# Tuning a nanobody against a Herbaspirillum DUF3304 protein

The target is a DUF3304 domain-containing protein from Herbaspirillum: MEYIIKMSGKSLLHMLLLSLLIMLGGCEEKEAPELGMELVGYNHTAFGISDFDVTVIPGKRAAGGYIAAGQGGGGYICCISVPKNWRAGLMANVNVRTVNGAGEPVERSWSVPVPQYTSEQAGHLSVHFLRDGQVKVFATNLALWHPDYPLKGPEAELKPGSN

The starting binder is a nanobody, numbered sequentially along its chain: QVQLQESGGGLVQAGGSLRLTCALSERNYRIFHLGWFRQPPGKEREFVASLSVSRGYTHYTDSVKGRFTISRDNAENTLYLQMNSLKTEDTAVYYCAAEVFRRGGGSQLYGYWGQGTQVTVSS

All structures and changes in binding described here are computational predictions, and none has been confirmed by measurement.

## The CDR loops and their bases

The first design carries F32S, which trades an aromatic ring in the binder's CDR1 for a small hydroxyl side chain. The starting nanobody has no reliable pose on the target, so Phe32 has no identifiable partner. Introducing F32S lowers the predicted affinity. The pose remains uncertain, and although losing a broad nonpolar surface could be the cost, no contact shows it.

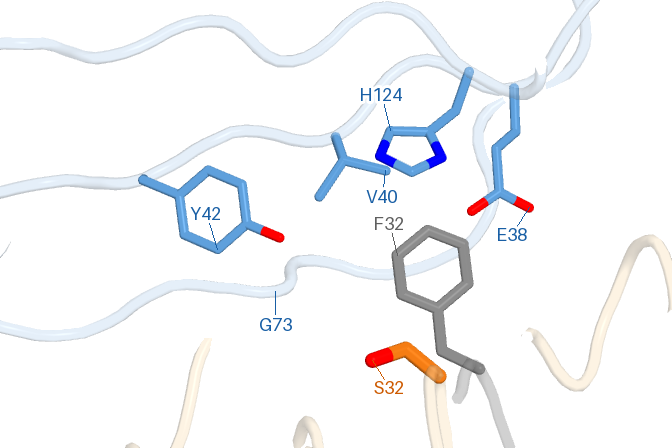
F32S with target Glu38, Val40, Tyr42, Gly73 and His124, showing the old side chain in gray, the new one in orange and the target's residues in blue. Throughout, dashed lines are the polar contacts of just the one model drawn; the text goes by what most predictions agree on, which may be fewer bonds.

L34Y+Y110F puts a large ring into CDR1 and removes a hydroxyl from CDR3. Neither Leu34 nor Tyr110 can be assigned a contact. The pair makes the binder a worse partner in the prediction. No dependable pose emerges, and the effects of the two mutations cannot be separated.

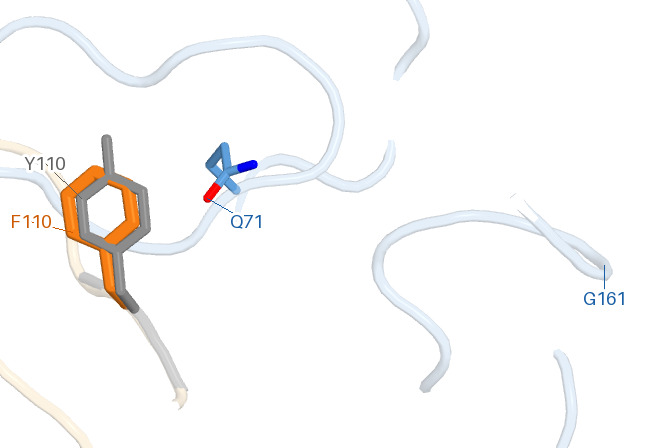
Y110F with target Gln71 and Gly161.

E99G strips the acidic side chain from the binder's Glu99, a CDR3 residue with no established partner. Taken alone, this variant is expected to bind less tightly than the running best, which is still the starting nanobody. Its placement is also unresolved. Glycine removes both charge and bulk and loosens the backbone, so the result cannot be read as a test of charge alone.

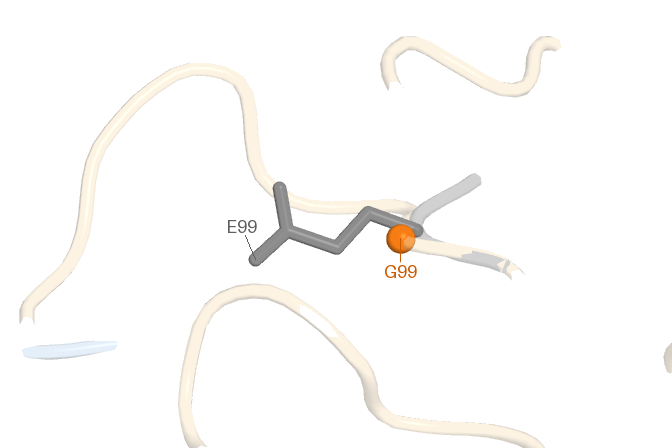
E99G, with the old binder laid onto the new pose and no target residue close enough to be drawn.

G35N+F101M adds an amide at the end of CDR1 and replaces a CDR3 ring with a flexible sulfur-containing chain. What Gly35 and Phe101 touch is unknown. Against the running best, the computed result is worse. The model again settles on no pose, leaving the cause open.

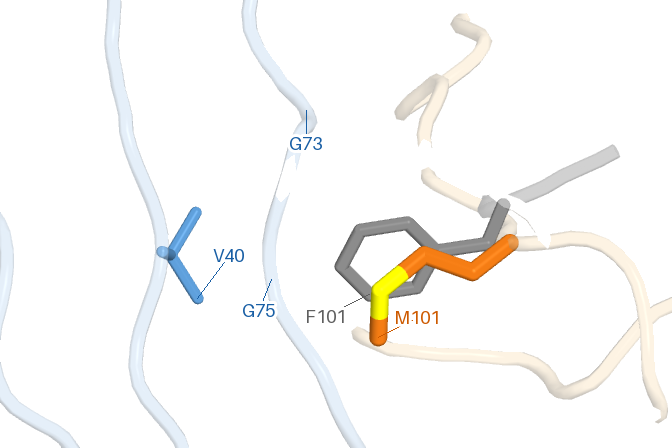
F101M with target Val40, Gly73 and Gly75.

S50R places a long, positively charged side chain at the start of CDR2, where the binder's Ser50 has no defined contact. Should the binder carry S50R, its affinity is predicted to fall. Arginine generally needs room and a polar partner, but the docking is too uncertain to say whether it lacks either.

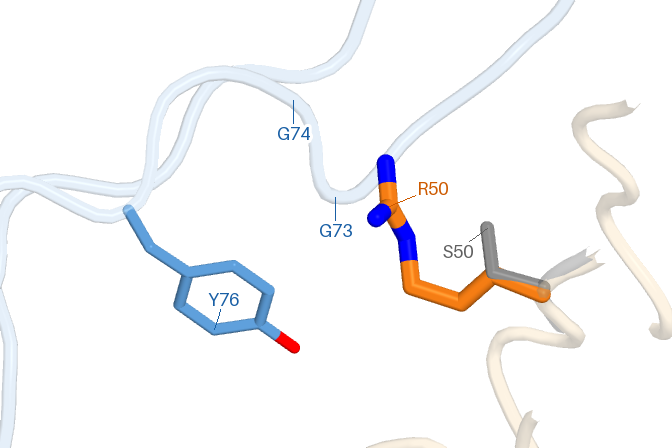
S50R, with the old binder laid onto the new pose, alongside target Gly73, Gly74 and Tyr76.

G35R puts arginine in place of the binder's Gly35 in CDR1, whose surroundings in the complex are still undetermined. With this mutation, modelled affinity decreases, and no trustworthy pose appears. Both asparagine and arginine at this position belong to losing designs. That may mean there is little room for a side chain, though only arginine is tested by itself.

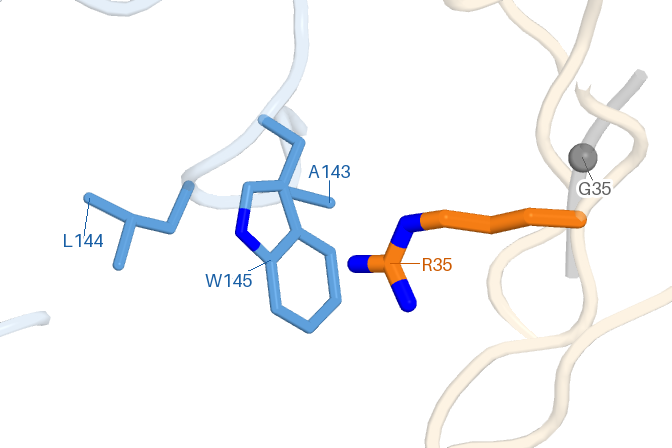
G35R with target Ala143, Leu144 and Trp145.

F32V+S50A brings small nonpolar residues into CDR1 and CDR2, replacing Phe32 and Ser50, neither of which has a known partner. Introducing the pair reduces the predicted affinity, and the complex stays ill-defined. Both designs that remove the Phe32 ring fare worse, which is consistent with a useful ring, but here S50A could share the blame.

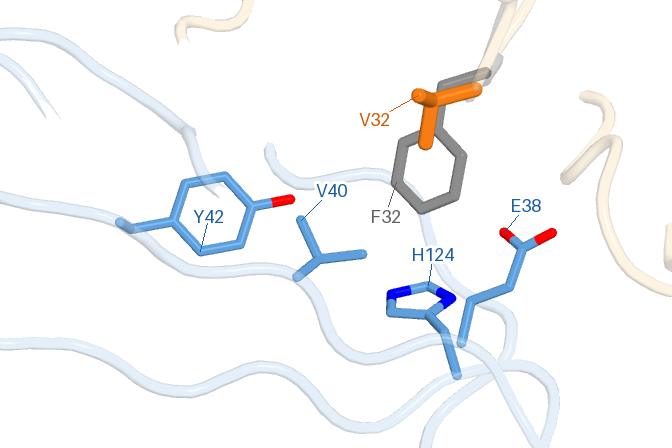
F32V with target Glu38, Val40, Tyr42 and His124.

R55V+F101R removes a positive charge from CDR2 and adds one to CDR3. No contacts can be given for the binder's Arg55 or Phe101. The exchange is computed to make the nanobody bind worse. Net charge is unchanged, so the identity or placement of the side chains presumably matters, but there is no firm pose to show how.

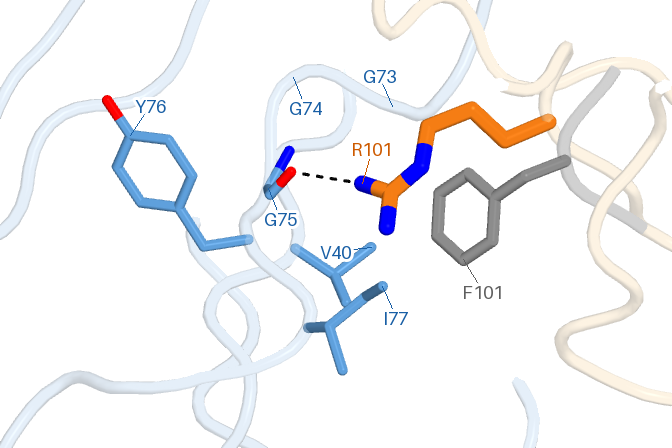
F101R with target Val40, Gly73, Gly74, Gly75, Tyr76 and Ile77.

E99Q turns the carboxylate of the binder's Glu99 in CDR3, still without an assigned contact, into an amide. On its own, this variant is predicted to bind far more tightly than the running best. A well-defined pose appears, with Gln99 resting against target Trp145.

Glutamine is nearly the same size as glutamate but is neutral. A likely explanation is that a negative charge is costly to bury beside the tryptophan ring, while the side chain's length is useful for packing. This also fits E99G, which removes the charge but leaves nothing to pack with. E99Q is carried forward.

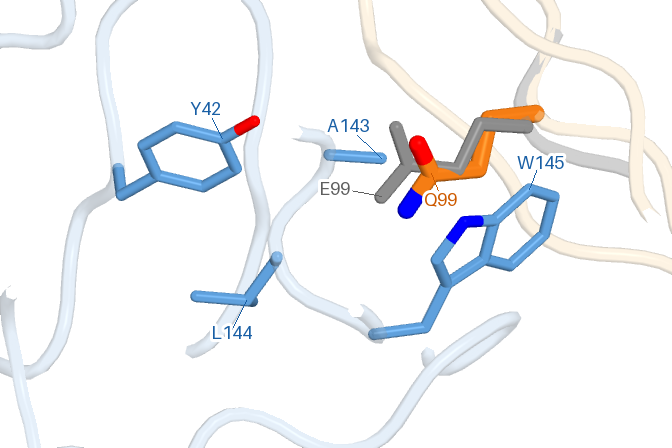
E99Q with target Tyr42, Ala143, Leu144 and Trp145.

## Contacts with target Asn141 and Trp145

Y57E replaces the binder's Tyr57, a CDR2 residue that lies against target Asn141. Compared with the running best, the prediction is far worse. Glu57 still touches Asn141, so the contacts do not explain the size of the drop. One possibility is that a long, flexible side chain holds its charge in an unfavorable spot.

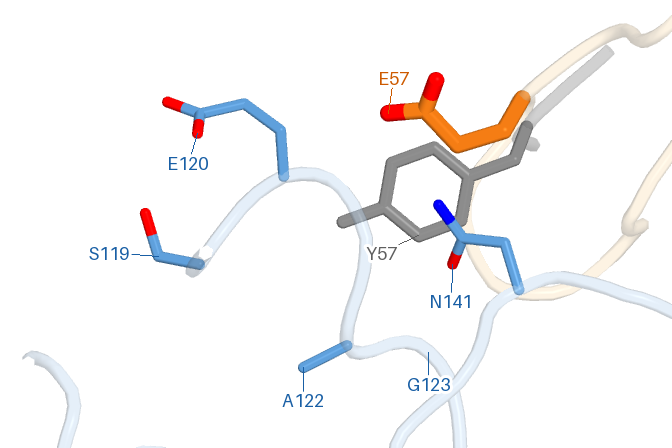
Y57E with target Ser119, Glu120, Ala122, Gly123 and Asn141.

A97Y+Q99V changes two CDR3 residues, Ala97 and Gln99, that both press against target Trp145. If the binder takes on both mutations, its affinity is expected to fall sharply. The model can no longer place the nanobody with confidence.

Tyrosine may fill space that the tryptophan needs, and the short, branched valine may fail to reach where glutamine does. Either could disrupt the fit, and this design cannot distinguish them. The running best keeps Ala97 and Gln99.

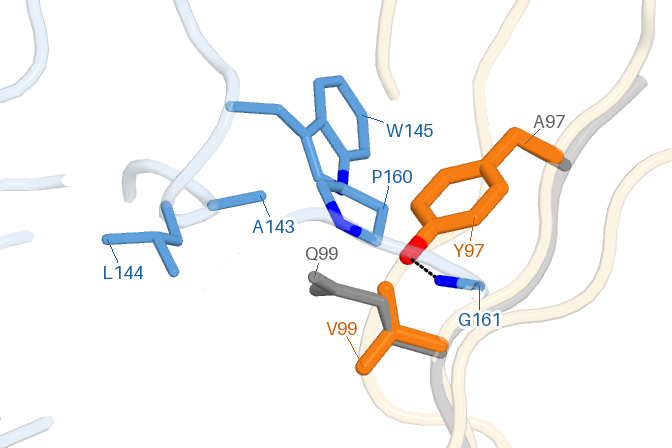
A97Y+Q99V with target Ala143, Leu144, Trp145, Pro160 and Gly161.

Y57V swaps the CDR2 tyrosine that leans on target Asn141 for a compact nonpolar residue. In this case, predicted affinity stays about where it is. Val57 maintains the contact with Asn141. Elsewhere, binder Phe32 leaves target Glu38, binder His33 leaves target Trp145, and binder His59 loses its hydrogen bond to target Asn141.

The ring at position 57 therefore seems dispensable, and its removal is unlikely to be the whole reason that glutamate fares badly. Lost contacts also need not mean a poorer prediction. With no gain from valine, the running best retains Tyr57.

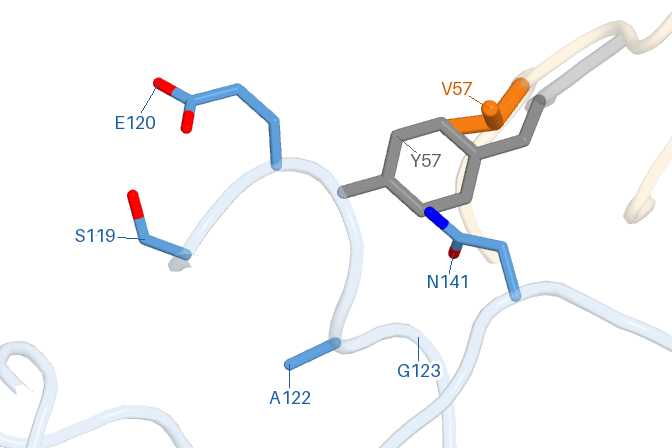
Y57V with target Ser119, Glu120, Ala122, Gly123 and Asn141.

## The face formed by CDR2 and its neighboring loops

S52Y exchanges the binder's Ser52, a CDR2 residue that only grazes target Asn141, for tyrosine. Introducing S52Y greatly raises the predicted affinity. Tyr52 nestles against target Glu38, Gly123, His124 and Asn141, and forms hydrogen bonds to Glu38 and the backbone of Gly123. Binder His33 gains a hydrogen bond to target His124 and contact with Leu142, while binder Phe32 moves off target Glu38.

Tyrosine probably suits this site because its ring fills space that serine leaves empty and carries a hydroxyl out to polar partners. The new His33 contacts suggest that it also helps seat the neighboring loop. S52Y joins E99Q in the running best.

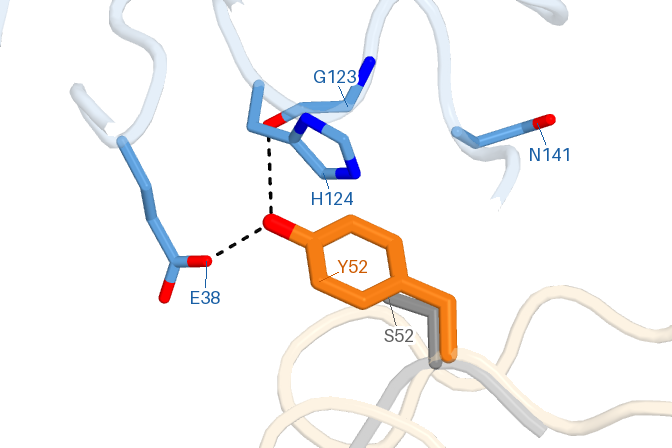
S52Y with target Glu38, Gly123, His124 and Asn141.

Y57D+S107L alters two loops at once. The binder's Tyr57 in CDR2 touches target Asn141, and its Ser107 in CDR3 touches target Gly75. Together, the mutations make the nanobody bind better in the model. Asp57 keeps its contact with Asn141 and adds a hydrogen bond to it. Leu107 stays against Gly75, and its backbone now hydrogen bonds with that of target Gly74.

Binder Arg55 also shifts. It gives up a hydrogen bond to the backbone of target Gly36, bonds instead to the backbone of Ser119 and Glu120, and settles against Gly123.

Aspartate is shorter than glutamate and may hold its carboxylate at a better distance from the Asn141 amide. However, Y57E was tested without Tyr52 or Leu107, so the comparison is imperfect. Leucine may help position CDR3 along the target's glycines. Neither mutation can be credited individually, and both are carried forward.

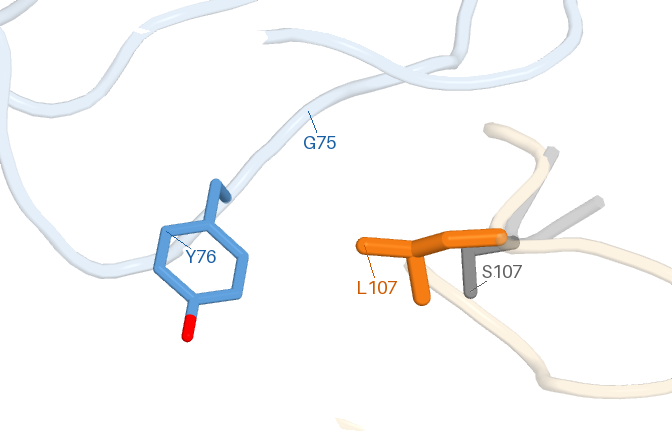
S107L with target Gly75 and Tyr76.

Y52N puts a short amide at the binder's position 52. In the running best, Tyr52 hydrogen bonds to target Glu38 and the Gly123 backbone, and lies against Gly123, His124 and Asn141. By itself, the Y52N variant is expected to bind much less tightly. Asn52 only brushes those last three residues and makes neither hydrogen bond.

The changes spread to its neighbors. Binder His33 loses its hold on target His124 and Leu142, and binder Arg55 loses its bond to the backbone of target Ser119, although binder His59 gains contact with target Asn141. Like serine, asparagine can form hydrogen bonds but appears too short to span this site.

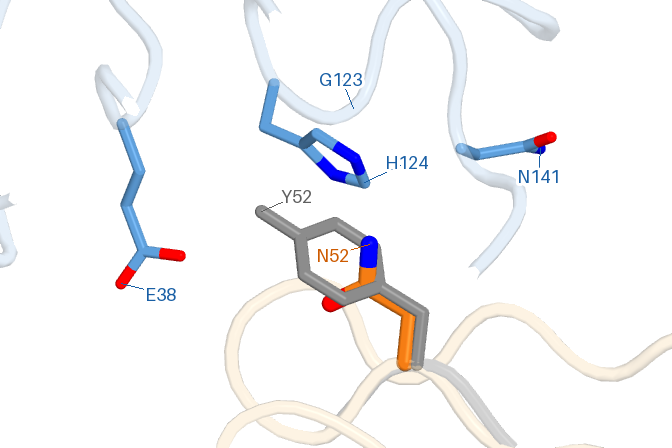
Y52N with target Glu38, Gly123, His124 and Asn141.

Y52H+L107Y puts a smaller ring in CDR2 and a larger side chain in CDR3. Binder Tyr52 bridges target Glu38 and Gly123 while touching His124 and Asn141. Binder Leu107 rests on target Gly75 and shares a backbone hydrogen bond with Gly74. Relative to the running best, this design is computed to be far worse.

His52 still meets target Gly123 and Asn141 and forms a hydrogen bond to His124, but the bonds to Glu38 and Gly123 disappear, as does binder His33's bond to His124. Tyr107 leaves target Gly75, and its backbone pairs with Gly72 in place of Gly74. Histidine may lack tyrosine's reach, and the bulkier residue at 107 may push CDR3 out of register. Either or both could account for the loss.

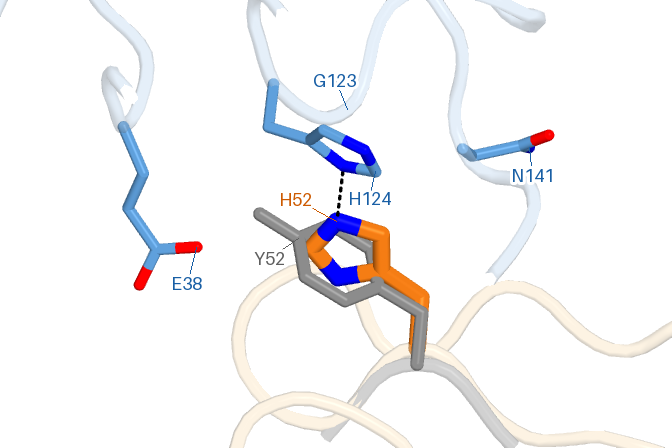
Y52H with target Glu38, Gly123, His124 and Asn141.

## CDR1 and CDR3 at the target surface

H33F+L109F introduces phenylalanine into two loops. The binder's His33 in CDR1 hydrogen bonds to target His124 and sits against Leu142, Ala143 and Trp145. Its Leu109 in CDR3 contacts target Tyr42 and Gly72, with a backbone hydrogen bond to the latter. Should the binder carry both mutations, its predicted affinity falls.

Phe33 keeps the packing and extends it to target His124 and Asn141, but its ring cannot make histidine's hydrogen bond. Phe109 still touches Tyr42 and Gly72 but loses the backbone bond. Binder Arg55 also releases the backbone of target Ser119 and Glu120, and binder Gln108 releases that of target Ala68. In partial exchange, binder Tyr52 bonds to target His124 and binder His59 contacts target Asn141.

The added nonpolar surface apparently fails to repay the lost polar contacts, though the responsibility cannot be divided between the mutations. Neither is kept.

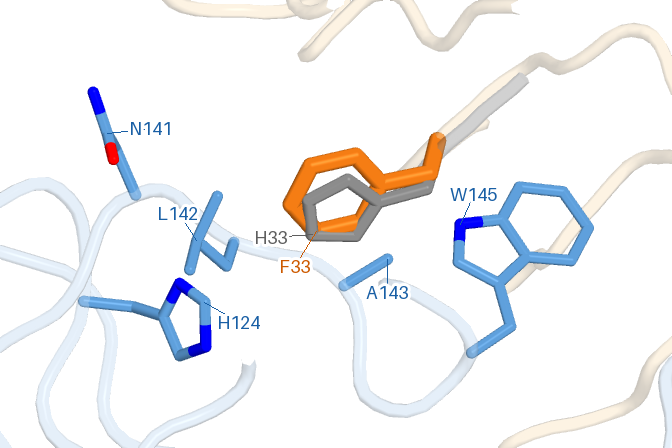
H33F with target His124, Asn141, Leu142, Ala143 and Trp145.

## The whole interface

The best design overall is E99Q+S52Y+Y57D+S107L, which has a confidently modelled interface and is predicted to bind far better than the starting nanobody: QVQLQESGGGLVQAGGSLRLTCALSERNYRIFHLGWFRQPPGKEREFVASLYVSRGDTHYTDSVKGRFTISRDNAENTLYLQMNSLKTEDTAVYYCAAQVFRRGGGLQLYGYWGQGTQVTVSS

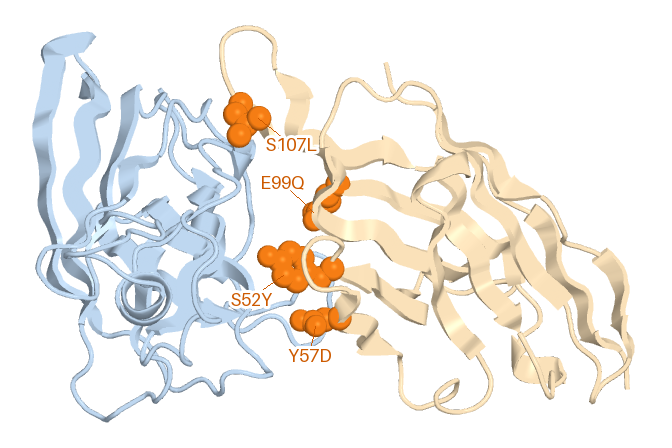
The whole final complex, with the target in pale blue, the binder in pale orange and the side chains that differ from the start as orange spheres.

Around target Trp145, the predictions favor neutral, closely fitting side chains. Binder Phe37, Ala97, Gln99 and His33 surround the ring, while framework Phe47 covers target His146 and Pro147. Position 99 has the clearest preference, with glutamine well ahead of glutamate and glycine poorer still. Combining tyrosine at 97 with valine at 99 is best avoided.

At target Glu38, Gly123, His124 and Asn141, the predictions favor reach combined with hydrogen bonding. Tyrosine at binder position 52 supplies both, whereas serine and asparagine fall short. Binder Arg30 forms a salt bridge with target Glu38, Ser54 hydrogen bonds to it, and Arg55 grips the target backbone at Ser119, Glu120 and Ala122. Binder Asp57 and His59 bond to target Asn141. Position 57 appears not to need a ring, but glutamate is disfavored there, and the support for aspartate comes only in company with Leu107.

Along the target's glycine-rich stretch, the predictions favor preserving backbone pairing. Binder Leu107 and Leu109 pair with target Gly74 and Gly72, and Gln108 bonds to the backbone of target Tyr66 and Ala68. The binder's Phe32 and Phe101 rings cover target Val40, and every design that replaces either is predicted to be worse. Aromatic bulk is no general remedy, however. Designs with rings at 107 or 109, each alongside another mutation, lose the original backbone pairing and score lower in predicted affinity, so leucine remains the favored choice at both positions.